Q: What is the target, and where does the binder sit on it?

A: It is a bacterial protein annotated as containing an N-terminal MaoC-like dehydratase domain. The binder, a nanobody, covers a loop, the strand that follows it and the end of a nearby helix. All structures and outcomes here are computed predictions, with no experiment behind them.

Q: The target sequence is: MTSNNSESINYETLSSGDIVSKRSYVIDEKIVNDYLLSTQDTNSKKLTSSIPSMIIAALGLRGVVNDLKIPGGTLHVGQEISFTSSVSIGETLQCEAHLISNTVRKDWRFISVGIKVRNKNNTLIMEGKSSIMLPA

The starting nanobody is: QLQLVESGGGLVQAGGSMRLSCAASGTISKYVLGWHRQAPGKQRELVARIDGGTTSYDDSVKGRFTISRDNTKNTVYLQMNSLKVEDTAVYYCAAVYFDENGEDNFVPYWGQGTQVTVSS

Predicted complex (target, then binder):
């Protein structure tokens, strides 16, 4: 029985409510510039005063994908995002994700995670839900 | 490699109390700790979780179960009061490490489980 292996995740052991990702990010100019270049948003306003909010969501989801070791062939089938506060360059954000649901139908696994992002003062910045479909 | 060993399970009458213990082979202060349970024919479910000073409980056990930990003894506990027949399950201790600097973030460790049987 293999119950704790860093190379693979036994998705059958994940329960609703489990924390599945915890990461901190410093929102620096490189992260923002990389995002702006990848989206071809060269008309963005002052980078030092406002951050495109989708950067925060993308970082949260990337953390989940990395921490759950989500394999290739996945489909992102849903995304819900709500922002309650703005973020400035230089801030440290704490991202935490928990499992909402984990079901298997036929040859597919459907996973939904809730993602919360807070600043160092524990103020909620973003709350979201991501749903993915991967081979079972 | 963290090892977890549960103890304290057994047979108890409905309305009774029981305390489960989970001894860890190393320091637990950096872990998110939890108790899960699996009843026959059902999926494993999270019962209680403790992360730092924050606790969380499944609705079916709120007010009856309490998770706690003693970092100096590397032990996590589940105090179960007002036990019901539907609490009958194998209970598993879990510890999850999140190393934000490492490639192996989300490293779960599981105990082997202890049977709790609540008789009417």
């Amino acid at each position: 029985m293999t119950s704790n292996n860093s190379e693979s995740i036994n998705y059958e052991t994940l329960s609703s409510g489990d924390i599945v990702s915890k990461r901190s990010y410093v929102i620096d100019e490189k992260i923002v510039n990389d995002y702006l270049l990848s989206t071809q948003d060269t008309n963005s306003k002052k980078l030092t005063s406002s951050i495109p909010s989708m950067i925060i969501a993308a970082l949260g989801l990337r953390g989940v994908v990395n921490d759950l070791k989500i394999p290739g062939g996945t489909l992102h089938v849903g995304q819900e995002i709500s922002f309650t506060s703005s973020v400035s360059i230089g801030e440290t954000l704490q991202c935490e994700a928990h499992l909402i649901s984990n079901t298997v139908r036929k040859d597919w696994r459907f996973i939904s995670v809730g993602i919360k992002v807070r600043n160092k003062n524990n103020t909620l910045i973003m709350e979201g839900k991501s749903s993915i479909m991967l081979p079972a | 490699q963290l090892q977890l060993v549960e103890s304290g399970g057994g047979l108890v009458q409905a309305g009774g109390s029981m305390r489960l213990s989970c001894a860890a082979s190393g320091t637990i202060s950096k872990y998110v700790l939890g108790w899960h349970r699996q009843a026959p024919g059902k999926q494993r479910e999270l019962v209680a979780r403790i992360d730092g000073g924050t606790t969380s409980y499944d609705d079916s056990v709120k007010g009856r179960f309490t998770i706690s930990r003693d970092n100096t003894k590397n032990t996590v506990y589940l105090q179960m009061n007002s036990l019901k027949v539907e609490d009958t399950a194998v209970y598993y201790c879990a510890a999850v490490y999140f190393d934000e600097n490492g490639e192996d973030n989300f490293v779960p460790y599981w105990g082997q489980g202890t049977q709790v049987t609540v008789s009417s």

With each chain numbered sequentially, not by an antibody scheme, does R49T with D104T make this binder stickier to the target?

A: No, it is predicted to be far less sticky. The binder's R49, in CDR2, hydrogen-bonds to the backbone of target G17 and rests against target I19. Its D104, in CDR3, lies near the like-charged target E7. The new design cannot be placed reliably. Losing the arginine's contacts is the likelier cause, though the swaps are not separated. The start remains the incumbent.

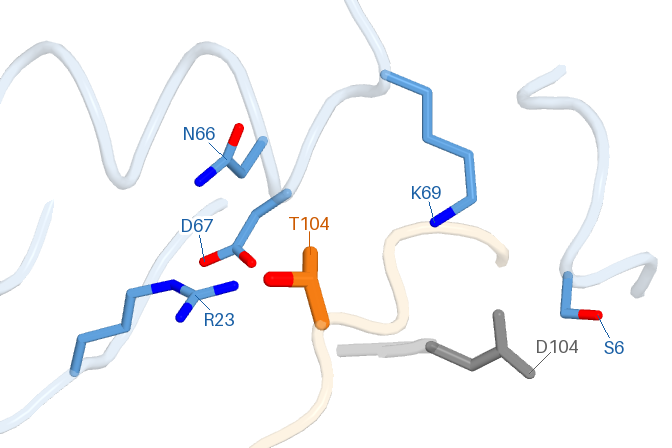
D104T is overlaid on the earlier pose, with the old side chain gray, the new one orange and target residues, including D67 and K69, blue. In every panel, a dashed line is a polar contact in that particular model; the discussion ignores those that don't recur across predictions.

Q: What happens to binding if we go with D51E and F98S?

A: Predicted binding gets far weaker. The binder's D51, in CDR2, forms a salt bridge with target K22, while F98, in CDR3, lies along target I19, V20, S21 and K22. No dependable binding mode emerges after the swaps. Serine probably cannot cover that stretch, and the longer glutamate may also misplace the charge.

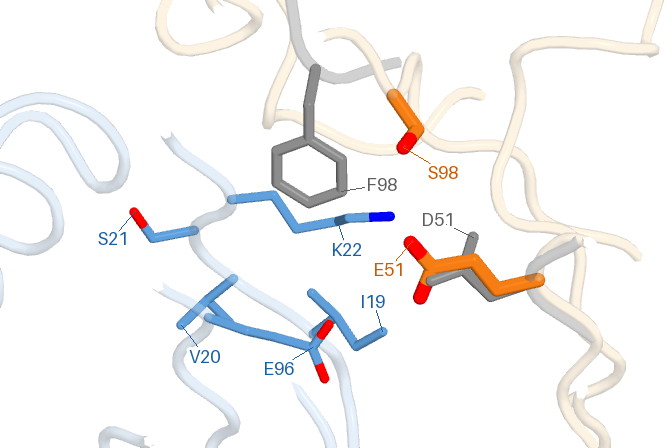
F98S and D51E are overlaid on the earlier pose beside target I19 to K22 and E96.

Q: True or false: R49D with F98V would boost the binder's affinity for the target.

A: False; predicted affinity drops sharply, and the binder's position becomes uncertain. Aspartate cannot donate arginine's hydrogen bond to target G17, and valine offers target I19 to K22 less surface than a phenyl ring. Either loss could be responsible.

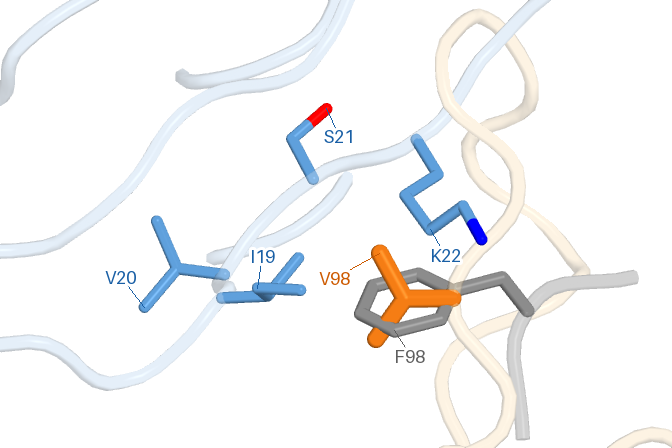
F98V is overlaid on the earlier pose beside target I19 to K22.

Q: Do N105G and V107K make the binder stickier?

A: Yes, it is modelled as stickier, and this design becomes the incumbent. In CDR3, N105 hydrogen-bonds to target D67 and the backbone of target K22, whereas glycine only grazes target R23, D67 and K69. Neither residue at binder position 107 makes a lasting contact. The binder's E100 stops resting on target S24, and its D104 leaves target E7. Less repulsion or a more flexible loop might help, but the contacts do not clearly explain the gain.

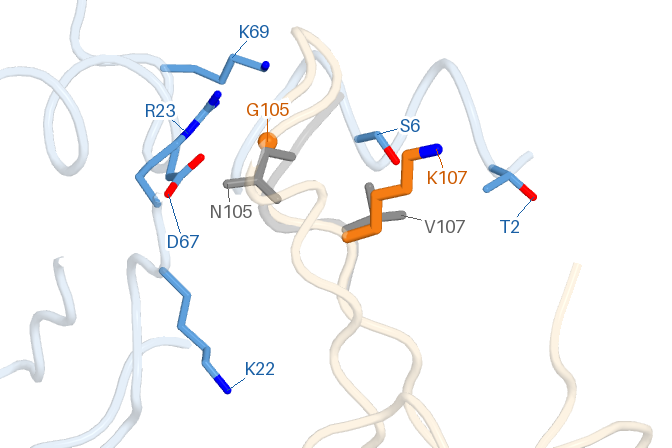
N105G and V107K are shown with target residues including K22, R23, D67 and K69.

Q: What happens with D51G and E100Y?

A: Binding is expected to weaken greatly, with no trustworthy placement. Glycine removes the salt bridge to target K22, and tyrosine replaces a CDR3 glutamate lying against that same lysine. Stripping the acids from around its positive charge may be the problem.

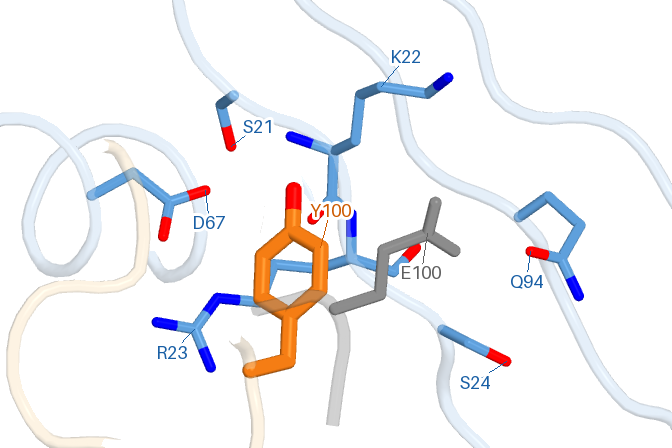
E100Y is overlaid on the earlier pose near target S21 to S24, D67 and Q94.

Q: True or false: E100K alone would raise affinity.

A: False; computed affinity goes down. The binder's glutamate leans on target K22, but the lysine finds no stable partner. With target K22 and R23 nearby, a positive side chain is plausibly pushed away.

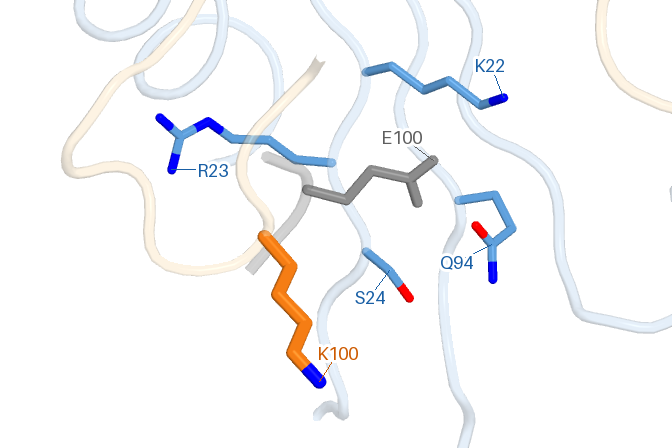
E100K is shown with target K22, R23, S24 and Q94.

Q: Does S56Y with E100D make it stickier?

A: Yes, stickier in the prediction, so both swaps join the incumbent. Where the binder's E100 touches target K22, the shorter D100 settles against target R23 and S24 and hydrogen-bonds to the latter's backbone. In CDR2, S56 has no consistent contact, and Y56 just brushes target G17. The binder's W110 loses its contact with target T13. The aspartate's fit is an appealing explanation, but the tyrosine may contribute.

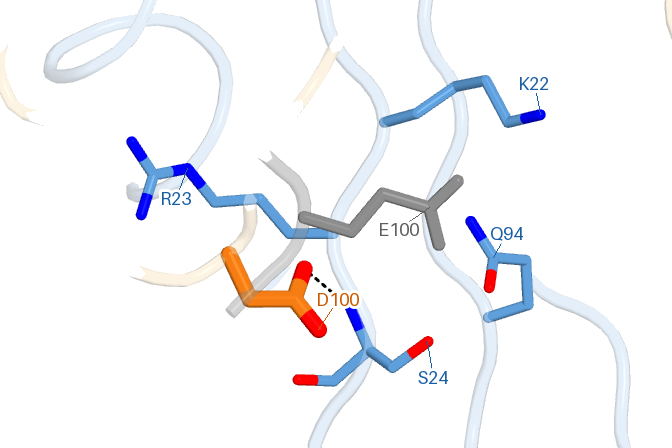
E100D is shown with target K22, R23, S24 and Q94.

Q: What happens to binding with D100N and G105H?

A: Nothing really; predicted binding is roughly unchanged, and the incumbent stays. The binder's N100 keeps the hydrogen bond to target S24 but loses aspartate's packing. H105 sits against target K69, which glycine only skims, while the binder's E103 loses its backbone hydrogen bond to that lysine. Gains and losses may cancel.

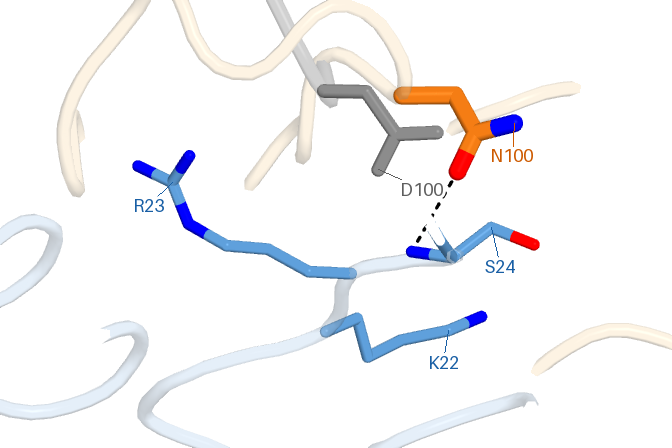
D100N is shown with target K22, R23 and S24.

Q: True or false: D104L with K107Q would boost affinity.

A: False; modelled affinity falls a long way. Binder position 104 hardly reaches target K69 either way, and 107 still has no regular partner. Elsewhere, however, the binder's D100 loses its hydrogen bond to target S24, and its E103 loses the one to target K69. The swapped residues may therefore help shape CDR3.

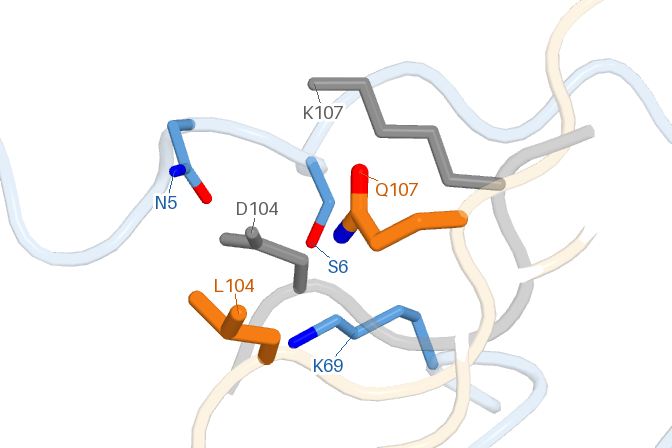
D104L and K107Q are shown with target N5, S6 and K69.

Q: Do D51H and D100Y make it stickier?

A: No, far less sticky by prediction, and the new contacts are uncertain. The incumbent's D51 touches target I19 and pairs with target K22, while its D100 holds the backbone of target S24. Bulkier rings without negative charge probably suit one or both places poorly.

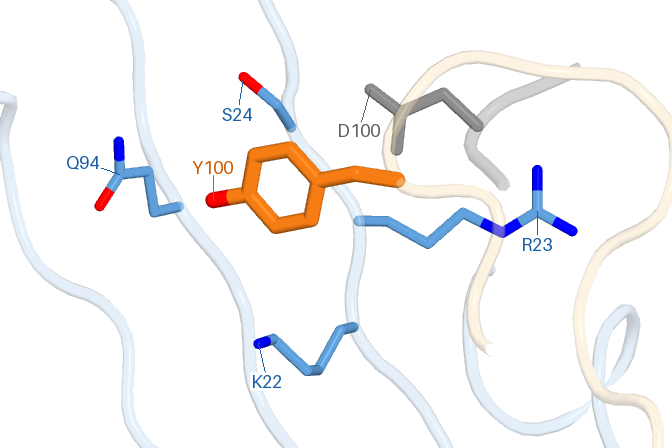
D100Y is shown with target K22, R23, S24 and Q94.

Q: What happens if we go with G105T and F106L?

A: Computed binding gets weaker. The incumbent's F106, in CDR3, nestles against target L14, V20 and L68 and shares a backbone-to-backbone hydrogen bond with target D67. Leucine touches target I9, V20 and L68 but lacks that bond. T105 turns glycine's glancing contact with target D67 into packing and a hydrogen bond, yet the binder's E103 lets go of target K69. The lost backbone bonds may outweigh the gain.

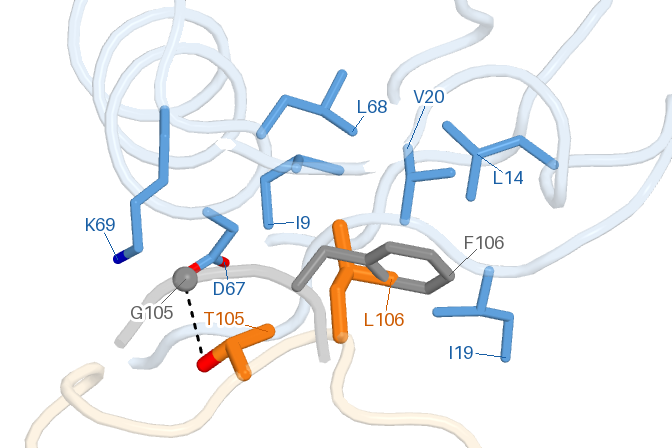
F106L and G105T are shown with target residues including I9, V20, D67 and L68.

Q: True or false: D51L with F98H would increase affinity.

A: False; expected affinity is much lower, and no convincing complex forms. Leucine cannot make aspartate's salt bridge to target K22, and histidine is a smaller, more polar cover for target I19 to K22 than phenylalanine. Both could hurt.

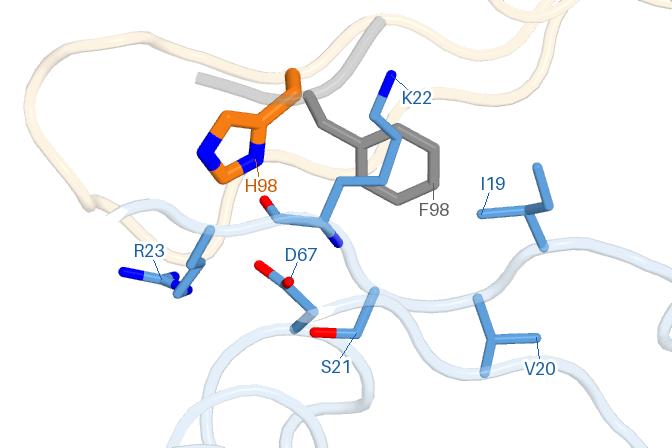
F98H is overlaid on the earlier pose beside target I19 to R23 and D67.

Q: Does F98Q with F106T make the binder stickier?

A: No, it is predicted to be much less sticky, with no settled position. The swaps remove the ring along target I19 to K22 and the ring against target L14, V20 and L68. Glutamine and threonine presumably supply too little in return.

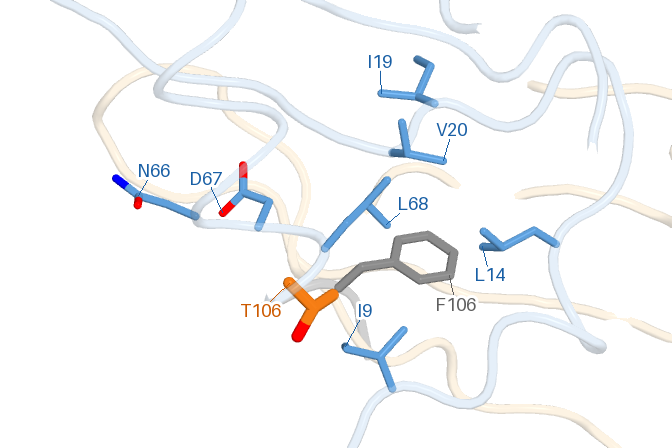
F106T is overlaid on the earlier pose near target L14, V20, D67 and L68.

Q: What happens to binding with F106V and K107T?

A: It weakens in the prediction. The binder's V106 touches only target D67, giving up phenylalanine's hydrophobic contacts and backbone hydrogen bond. T107 faintly contacts target S6, where lysine has no steady partner. Valine may be too short, though losing the lysine could also matter.

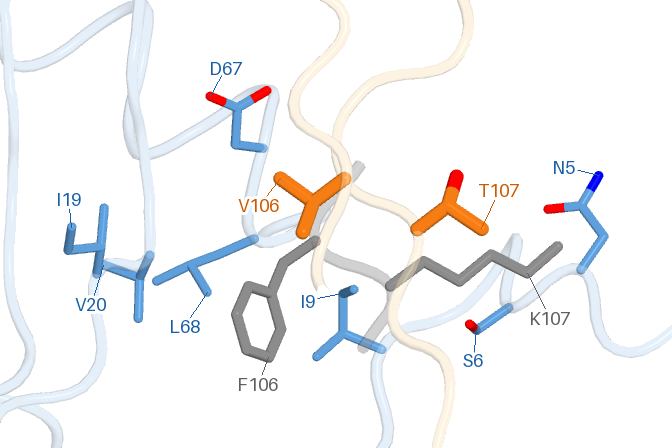
F106V and K107T are shown with target residues including S6, V20, D67 and L68.

Q: True or false: F106R would boost affinity.

A: True, predicted affinity goes up, making this the incumbent. Arginine gives up the ring's contacts with target L14 and L68 but keeps target V20 and the backbone bond with target D67. It also lies against that aspartate and hydrogen-bonds to the backbone of target I19, while the binder's G102 gains a backbone hydrogen bond to target R23. Arginine's long stem seems to preserve some packing while its tip adds a polar anchor.

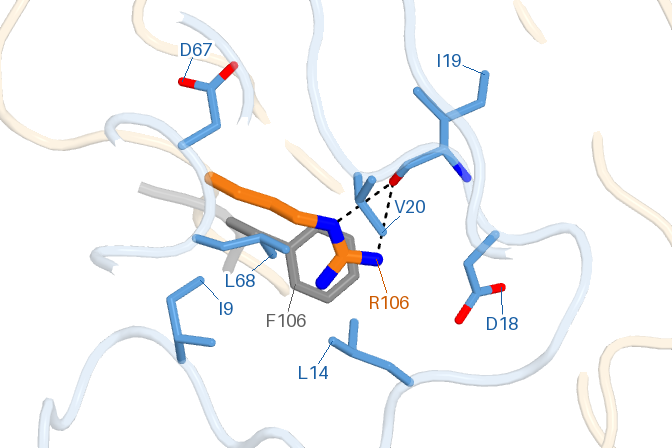
F106R is shown with target residues including D18, I19, V20 and D67.

Q: Which design ranks best overall?

A: The one carrying S56Y, E100D, N105G, F106R and V107K. It is predicted to bind far better than the start, with a confidently modelled interface.

Its sequence is: QLQLVESGGGLVQAGGSMRLSCAASGTISKYVLGWHRQAPGKQRELVARIDGGTTYYDDSVKGRFTISRDNTKNTVYLQMNSLKVEDTAVYYCAAVYFDDNGEDGRKPYWGQGTQVTVSS

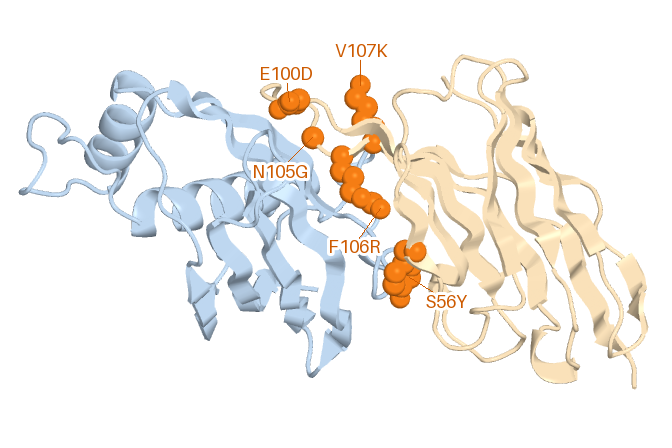
The final complex shows the target in pale blue and the binder in pale orange, with side chains that differ from the start as orange spheres.

Q: So what does this target want from a binder?

A: The predictions favor a phenyl ring at binder position 98 along target I19 to K22, aspartate at 51 facing target K22, and arginine at 49 reaching the backbone of target G17. Every design replacing these fares far worse, although always with another swap alongside. Around them, the binder's V32, H36, R44, L46 and W110 meet target I19, D18, S15, G17 and T13, respectively.

In CDR3, the predictions favor hydrogen bonds to the target's backbone: a short acceptor such as aspartate at 100, and arginine at 106, which both packs and donates. Glycine at 105 with lysine at 107 is favored as a pair. The predictions argue against lysine at 100 and, less certainly because the swaps are paired, against tyrosine there, smaller side chains at 106, and replacing the binder's D104 and K107, even though those residues scarcely meet the target.